# Mutating a nanobody against a GAF domain-containing protein

The target was a GAF domain-containing protein from Comamonadaceae.

Target sequence: MRNVLHDLRKNLNMDVIFFSEIRDGKRMFKHVDTKPGCEVIATGGGSRLEESFCQCVLEGRLPQLVHDAAQHIKRAQLPPTPFPVGAHLSAPIVLTNGQVYGTLCCFSMTADPSLTEKDLKKLECVARVAARRIDDRLSKEREATIAQWQLQPIEEDAAKNWGSKLRRT

Starting nanobody, numbered sequentially along the chain: EVQLVESGGGLVQPGRSLTLSCAASGFTSPYSPMGWYRQAPGKQRELVAAIAVLKTKYADSVKGRFTISRDNAKNSIYLQMNSLRPEDTALYYCARSTGIWDDDEPDYWGQGTQVTVSS

Predicted complex (target, then binder):
């Protein structure tokens, strides 16, 4: 994941790219890649979702492609930020069941009128790949948990000197 | 080429249910806000329901009776209309924004599908 974000950030010529998880109304930064000198957010950090441009996009108040956030402040009711935000791109990470897992976002501290819908499509493609990997991981974790339960209880109850060796977990 | 195609309208008795569908094509992103509007004869077109990625919105007159939903894989939205009343009679339009949802000025409109509720 980190190499993909780094390459995408450089390809888009953006200052910051990050992958976040949304849980219980909070945004948690799972992976962050930054241009040197632009380390304004970090992996393991977070914020309330209501304090984010990502929420504005998810609620339909801000377009997915923004050349200059200053042009959207009042209409989108953009939250204040402790650092400048000019250009902003956002793609939701939507799982197969329709659940919004999080967002893949990038921004620069200055406006960038050169951004195009093709740039947004690149971000959306990576978001879809991330969604598939998350779906696959969750499916594998569920299968492993079920298999673990099926292998344990009988062997320990029946351990009255019968060597059912292949059933021990 | 951008298209919005509504279906599922018809004549139904009061108290019955109806599901409207809108298939969208030609859009670059499946996550743009979409919604349903309706227009009764001699009245202004009004918002019925809208859906973004994390937010839904309903007119007060339909809350609890109508449900909007989205299927991203089919690039479609639906309007489940329960407990229909004669005042729900209207031409129902699918609408889509290119980025910002504006209740008064969606960017794209479908042709409409007629819903008639009468005894």
């Amino acid at each position: 994941m980190r190499n993909v974000l780094h390459d995408l950030r450089k390809n888009l010529n953006m200052d910051v790219i990050f992958f976040s998880e949304i849980r219980d109304g909070k945004r948690m930064f799972k992976h962050v890649d930054t241009k040197p000198g632009c380390e304004v957010i970090a992996t393991g950090g977070g914020s309330r979702l209501e304090e984010s441009f990502c929420q504005c996009v998810l609620e339909g108040r801000l377009p997915q492609l923004v050349h200059d956030a200053a042009q959207h402040i009042k209409r989108a009711q953009l939250p204040p930020t402790p650092f400048p935000v000019g250009a902003h791109l956002s793609a939701p990470i939507v799982l197969t069941n329709g659940q919004v897992y999080g967002t893949l976002c990038c921004f620069s501290m200055t406006a960038d009128p050169s951004l195009t819908e093709k740039d947004l499509k690149k971000l959306e493609c990576v978001a879809r790949v991330a969604a598939r990997r998350i779906d696959d991981r969750l499916s594998k974790e569920r299968e492993a948990t079920i298999a673990q339960w099926q292998l344990q209880p009988i062997e320990e109850d029946a351990a009255k000197n019968w060597g059912s060796k292949l059933r021990r977990t | 080429e951008v298209q919005l195609v509504e279906s599922g309208g018809g004549l139904v008795q009061p108290g019955r249910s109806l599901t409207l569908s809108c298939a969208a094509s030609g859009f670059t992103s499946p996550y743009s806000p979409m919604g349903w509007y309706r227009q009764a004869p001699g009245k202004q077109r009004e918002l019925v329901a809208a859906i973004a990625v994390l937010k839904t919105k309903y007119a007060d007159s339909v809350k609890g009776r109508f449900t909007i939903s989205r299927d991203n894989a089919k690039n479609s939205i639906y309007l489940q209309m329960n407990s229909l009343r004669p005042e729900d009679t209207a031409l129902y339009y699918c609408a889509r924004s290119t980025g910002i949802w504006d209740d008064d000025e969606p960017d794209y409109w479908g042709q409409g599908t007629q819903v008639t509720v009468s005894s």

Nothing here was measured: all structures and outcomes came from computational predictions.

## Step 1: L54F

The first mutation replaced the binder's L54, in CDR2, with a larger, aromatic phenylalanine. The starting design had no reliable placement on the target, so the leucine had no known partners.

After L54F, the binder showed a loss in predicted affinity. Its placement was also uncertain, leaving no contacts to explain the result. The starting sequence remained the working design.

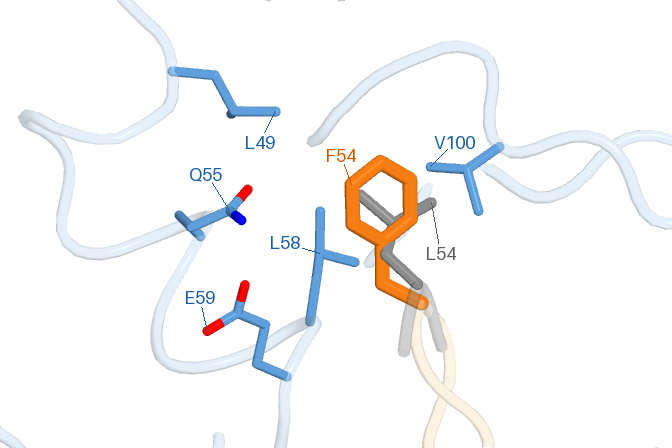
L54F is shown with the old side chain in gray, the new one in orange, and target residues including Q55, L58 and V100 in blue. Here and below, any dashes link polar atoms that lie close in one sampled model; a bond that most other predictions lack is treated as absent in the text.

## Step 2: K55Y

K55Y exchanged a flexible, positive CDR2 lysine, whose contacts were likewise unknown, for a neutral aromatic residue.

This variant was predicted to bind the target worse and was dropped. It found no clear binding position, so the cause remained open.

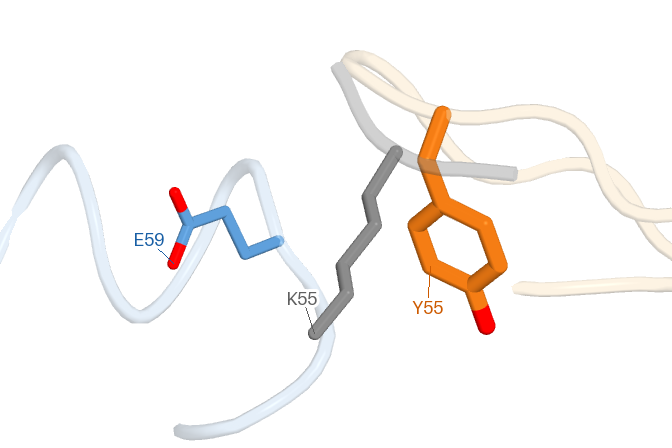
K55Y is shown with target E59.

## Step 3: A52V

A52V enlarged a CDR2 alanine, which had no assignable contacts, into a branched valine.

When A52V was introduced into the working design, modelled binding declined, and alanine stayed. The extra bulk may have been unwelcome, though there was no dependable complex in which to check.

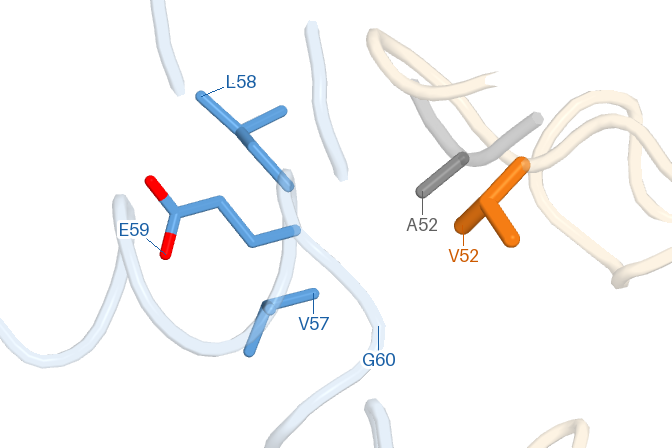
A52V is shown with target V57, L58, E59 and G60.

## Step 4: A52H, L54M and I100Y

This step put histidine and methionine into CDR2 and tyrosine into CDR3. None of the replaced residues had established target partners.

After these mutations, the binder showed lower predicted affinity than the working design, and they were discarded. Its placement was still unresolved, and the loss could not be traced to any one change.

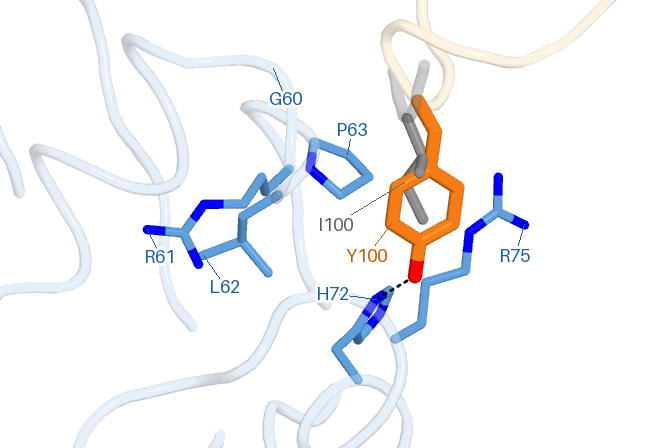
I100Y is shown with target G60 to P63, H72 and R75.

## Step 5: G99V

G99V gave a branched, hydrophobic side chain to a CDR3 glycine that had no defined contacts.

The result was a variant predicted to bind far better. The nanobody now took up a credible position, with V99 resting against the target loop of G60, R61, L62 and P63. Valine offers a nonpolar surface that glycine lacks and also restricts the backbone, so it may have both fitted this loop and steadied CDR3. G99V was carried into the working design.

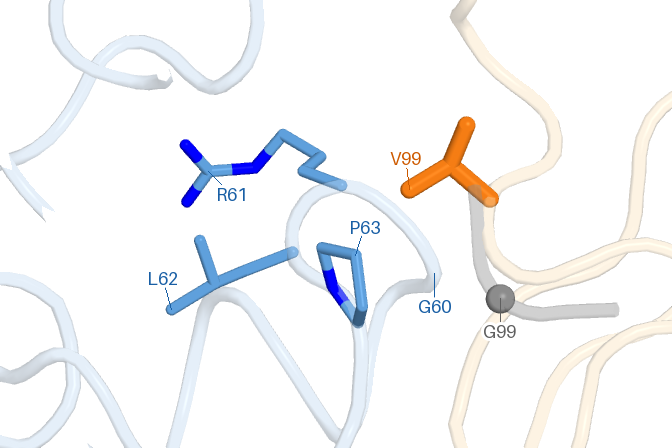
G99V is shown with target G60, R61, L62 and P63.

## Step 6: Y31D

In CDR1, Y31 lay against the target's strand residues P92 and V94 and its helix residue E124. Y31D replaced the ring with a short, negative side chain.

With Y31D introduced, predicted binding held about steady. D31 touched only target P92, and the binder lost its T28 hydrogen bond to target E117 and its D104 salt bridge with target R75. Binder V53 gained contact with target P92, which may have partly compensated. The ring seemed dispensable, but with no clear gain, Y31 stayed.

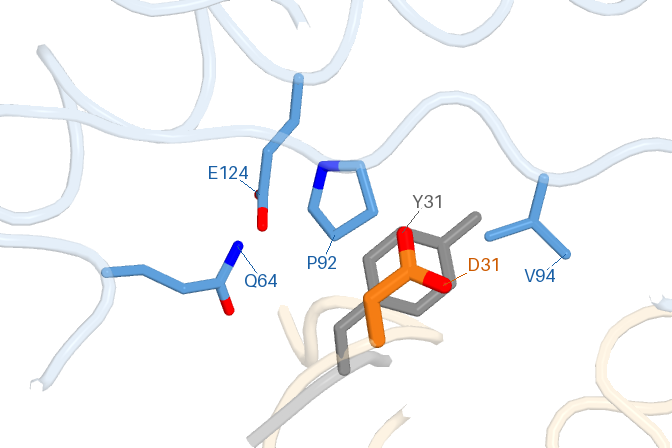
Y31D is shown with target Q64, P92, V94 and E124.

## Step 7: S29T

S29, also in CDR1, hydrogen-bonded to target Q64 and E124 and sat against the latter. S29T kept the hydroxyl and added a methyl group.

After S29T, the binder showed roughly the same predicted affinity as the working design. T29 retained the contacts with target E124 but not Q64. Nearby pairings shifted: target E117 traded its hydrogen bond with binder T28 for a salt bridge with R96, while coming close to the binder's like-charged D107. Target R75 switched its salt bridge from binder D104 to D103. These changes plausibly cancelled out, and S29 was kept.

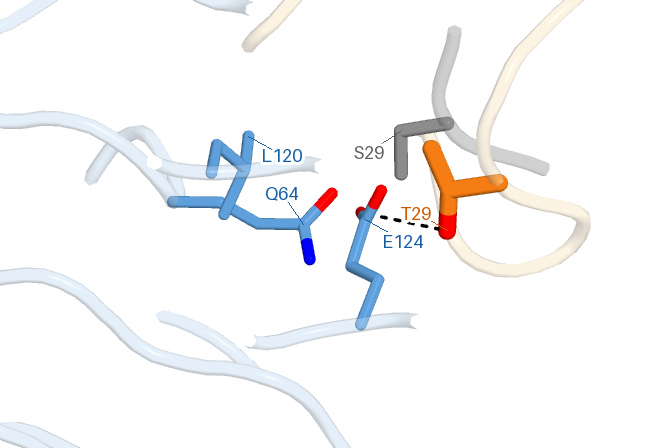
S29T is shown with target Q64, L120 and E124.

## Step 8: A52K

The binder's small A52 nestled against target E59. A52K put a long, positive side chain beside that acidic residue.

This variant was predicted to bind far worse and was set aside. The nanobody could no longer be placed reliably. Together with A52V, this suggested that position 52 had little room to spare. An opposite charge nearby is of little use if the side chain cannot fit.

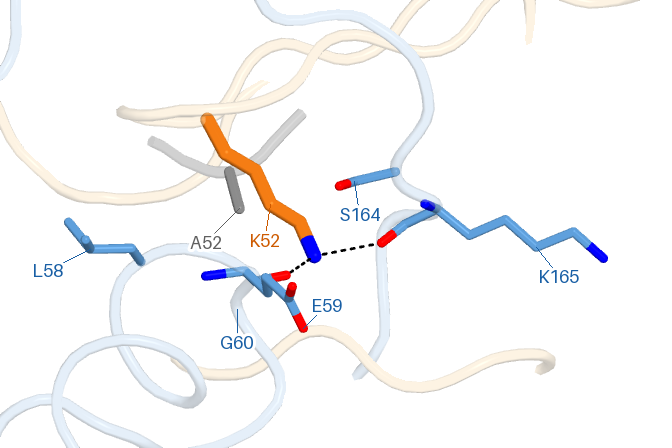
A52K is shown with target L58, E59, G60, S164 and K165.

## Step 9: L54G

Binder L54 made a main-chain hydrogen bond with target L58 and leaned on target L58 and V100. L54G removed its side chain.

When L54G entered the working design, computed binding fell sharply, so leucine was restored. The backbone bond survived, but the hydrophobic contacts vanished. Covering this nonpolar patch probably mattered, and glycine may also have loosened CDR2. The earlier loss with phenylalanine, though seen without a settled complex, hinted that shape counted as well as hydrophobicity.

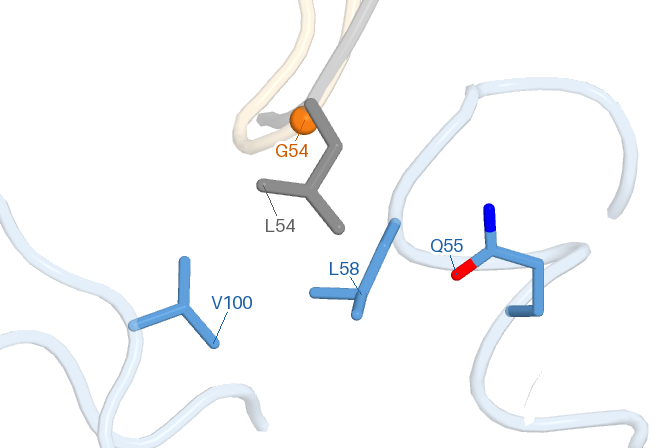
L54G is shown with target Q55, L58 and V100.

## Step 10: I100Y

In CDR3, I100 touched target G60, and their backbones shared a hydrogen bond. I100Y, now made alone, introduced a longer aromatic side chain.

After I100Y, the binder showed a large loss in predicted affinity, and the mutation was rejected. Y100 reached target R61, R75 and A76 and hydrogen-bonded to target H72, but left G60. Binder V99 also came away from target G60 and L62, and binder T98 from target P63. The tyrosine's new contacts apparently came at the cost of CDR3's close fit to the target loop.

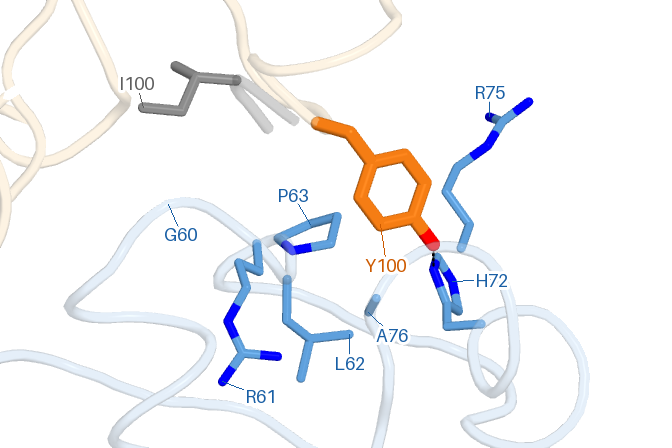
I100Y is shown with target G60 to P63, H72, R75 and A76.

## Step 11: K55R, T98Q and W101R

Binder K55 rested on target E59, binder T98 on target P63, and binder W101 on target R61. This step placed arginines at 55 and 101 and a glutamine at 98.

The combined variant was predicted to bind better, and it became the working design. R55 kept contact with target E59 and hydrogen-bonded to its backbone, while Q98 still met target P63. R101 hydrogen-bonded to the backbone of target R61 and lay against target R75, despite their like charges. Elsewhere, binder V53 gained contact with target P92, I100 lost its packing against target G60, and D104 lost its salt bridge with target R75.

Arginine is a good hydrogen-bond donor to backbone carbonyls, which may explain the gain, but no mutation was tested separately.

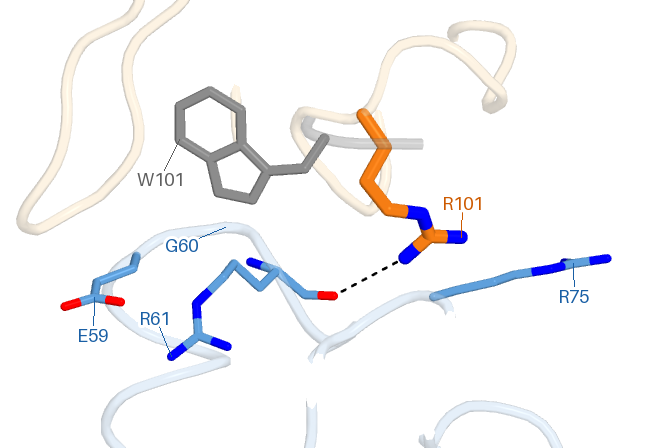
W101R is shown with target E59, G60, R61 and R75.

## Step 12: S29Q, S32G and D103R

Binder S29 hydrogen-bonded to target Q64 and E124, S32 also bonded to target Q64, and D103 formed a salt bridge with target R75. The mutations lengthened the first side chain, removed the second and reversed the charge of the third.

Once they were introduced, predicted binding declined steeply, and none was kept. No trustworthy arrangement of the complex remained. Disrupted CDR1 hydrogen bonds and repulsion from target R75 were both plausible causes, but could not be separated.

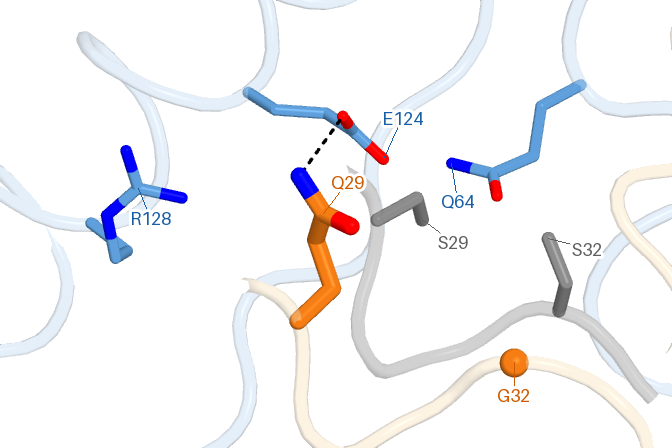
S29Q and S32G are shown with target Q64, E124 and R128.

## Step 13: L54Q, V99Y and R101Y

Binder L54, which covered target L58 and V100, became a polar glutamine. Tyrosines replaced V99, seated on target G60 to P63, and R101, which engaged target R61 and R75.

After these changes, the binder showed far lower predicted affinity, and the working design stood. Q54 held on to target L58 and hydrogen-bonded to target Q55, but lost V100. Y99 kept target R61 and P63 and reached H72 and R75 in place of G60 and L62, while Y101 lay on target R61. Binder R55 swapped its bond to the target E59 backbone for a salt bridge, and V53 left target P92. Poorer nonpolar fit at 54 and 99 was a likely contributor, though neither change was isolated.

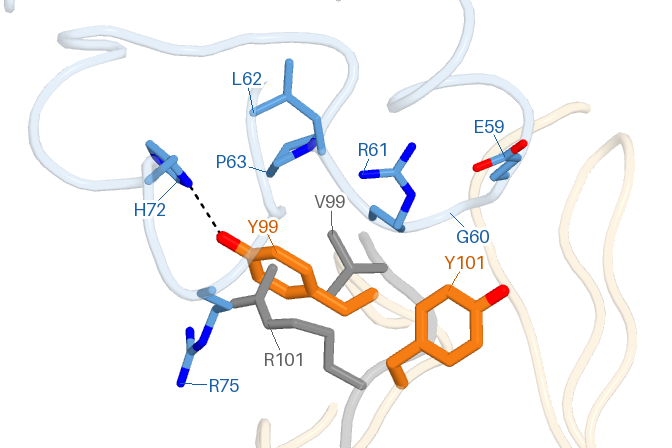
V99Y and R101Y are shown with target E59 to P63, H72 and R75.

## Step 14: V53A

In CDR2, V53 touched target L58 and P92 and shared a backbone hydrogen bond with L58. V53A trimmed its side chain to a methyl group.

This variant was expected to bind worse, so valine stayed. A53 preserved the interactions with target L58 but no longer reached P92. As at position 54, the backbone bond seemed to work best with hydrophobic packing beside it.

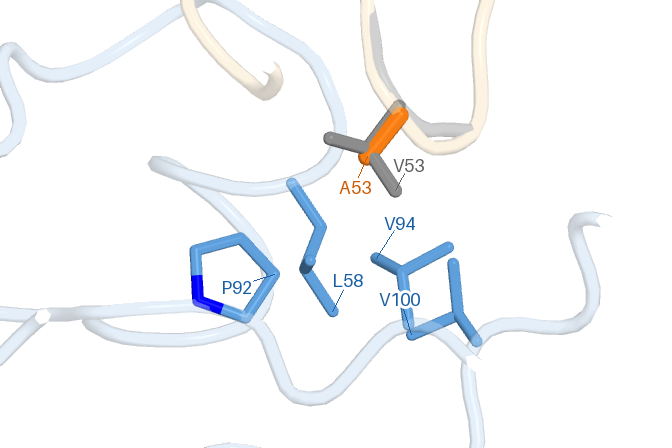
V53A is shown with target L58, P92, V94 and V100.

## Step 15: I100Y

I100Y was tried again, this time alongside R55, Q98 and R101. Here, I100's only target contact was its backbone hydrogen bond with G60.

When I100Y was introduced into this working design, modelled binding dropped greatly, and isoleucine was retained. Y100 kept the backbone bond, and binder D104 regained its salt bridge with target R75. However, V99 lost target G60, V53 lost target P92, and S32 lost its hydrogen bond to target Q64. In both tests of I100Y alone, V99's seating was disturbed, suggesting that tyrosine did harm by shifting its neighbors.

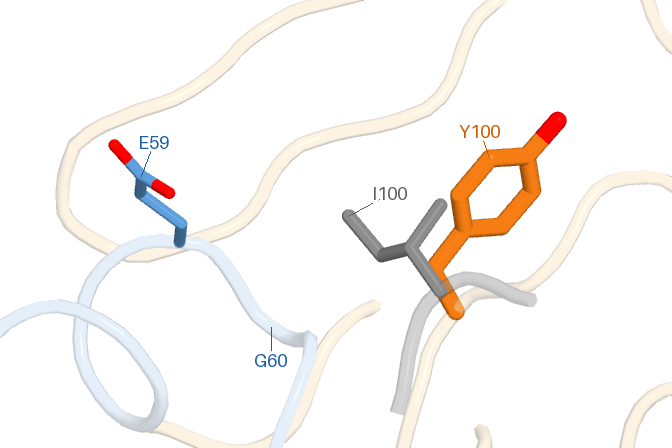
I100Y is shown with target E59 and G60.

## Step 16: S32L, P33L and A52H

Binder S32 hydrogen-bonded to target Q64, P33 only grazed target G60, and A52 sat against target E59. Both CDR1 residues became leucine, and the alanine became histidine.

After these mutations, the binder showed a large drop in predicted affinity, and they were not adopted. Neither leucine made lasting contact with the target. H52 hydrogen-bonded to the backbone of target L58 and touched target G60, but V53 lost its own backbone bond to target L58, and S29 lost its bonds to target Q64 and E124. Crowding at 52 would fit the earlier results, although the leucines could also have reshaped CDR1.

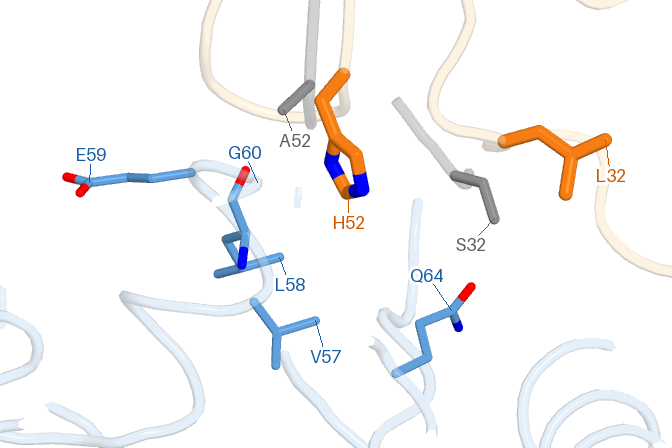
A52H and S32L are shown with target V57 to G60 and Q64.

## The final design

The best design carried G99V from step 5 and K55R, T98Q and W101R from step 11. It was predicted to bind far better than the start, with moderate confidence in the modelled interface.

Final sequence: EVQLVESGGGLVQPGRSLTLSCAASGFTSPYSPMGWYRQAPGKQRELVAAIAVLRTKYADSVKGRFTISRDNAKNSIYLQMNSLRPEDTALYYCARSQVIRDDDEPDYWGQGTQVTVSS

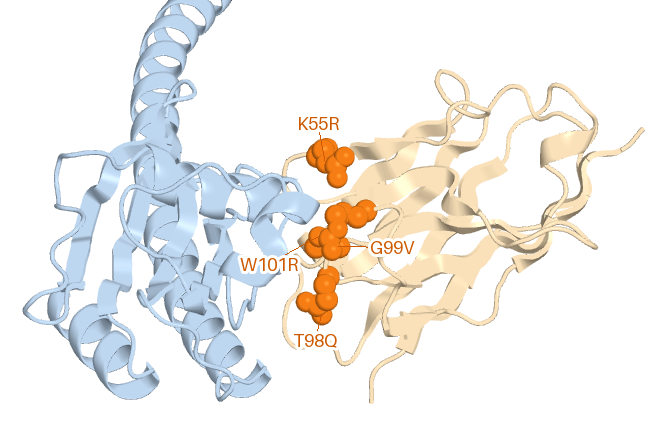
The final complex is shown with the target in pale blue, the binder in pale orange, and side chains that differ from the start as orange spheres.

## What this target wants from a binder

The predictions favored a close fit along target L58 to Q64, with backbone hydrogen bonds from binder positions 53 and 54 to target L58 and from position 100 to target G60. The clearest preference was for compact hydrophobic side chains: valine at 99 against the target loop, isoleucine beside it at 100, valine at 53 reaching target P92, and leucine at 54 covering target L58 and V100. Position 52 did best as a small alanine.

Around this core, the favored design had serines at 29 and 32 bonding to target Q64, arginines at 55 and 101 bonding to the target backbone, and aspartate at 103 pairing with target R75. Their individual value was less certain, because the evidence came mostly from combined mutations. Threonine at 29 and aspartate at 31 were tolerated.

The predictions disfavored enlarging position 52, trimming 53 or 54, leaving glycine at 99, and placing tyrosine at 100. New contacts from bulky side chains did not make up for a disturbed fit on the central target loop.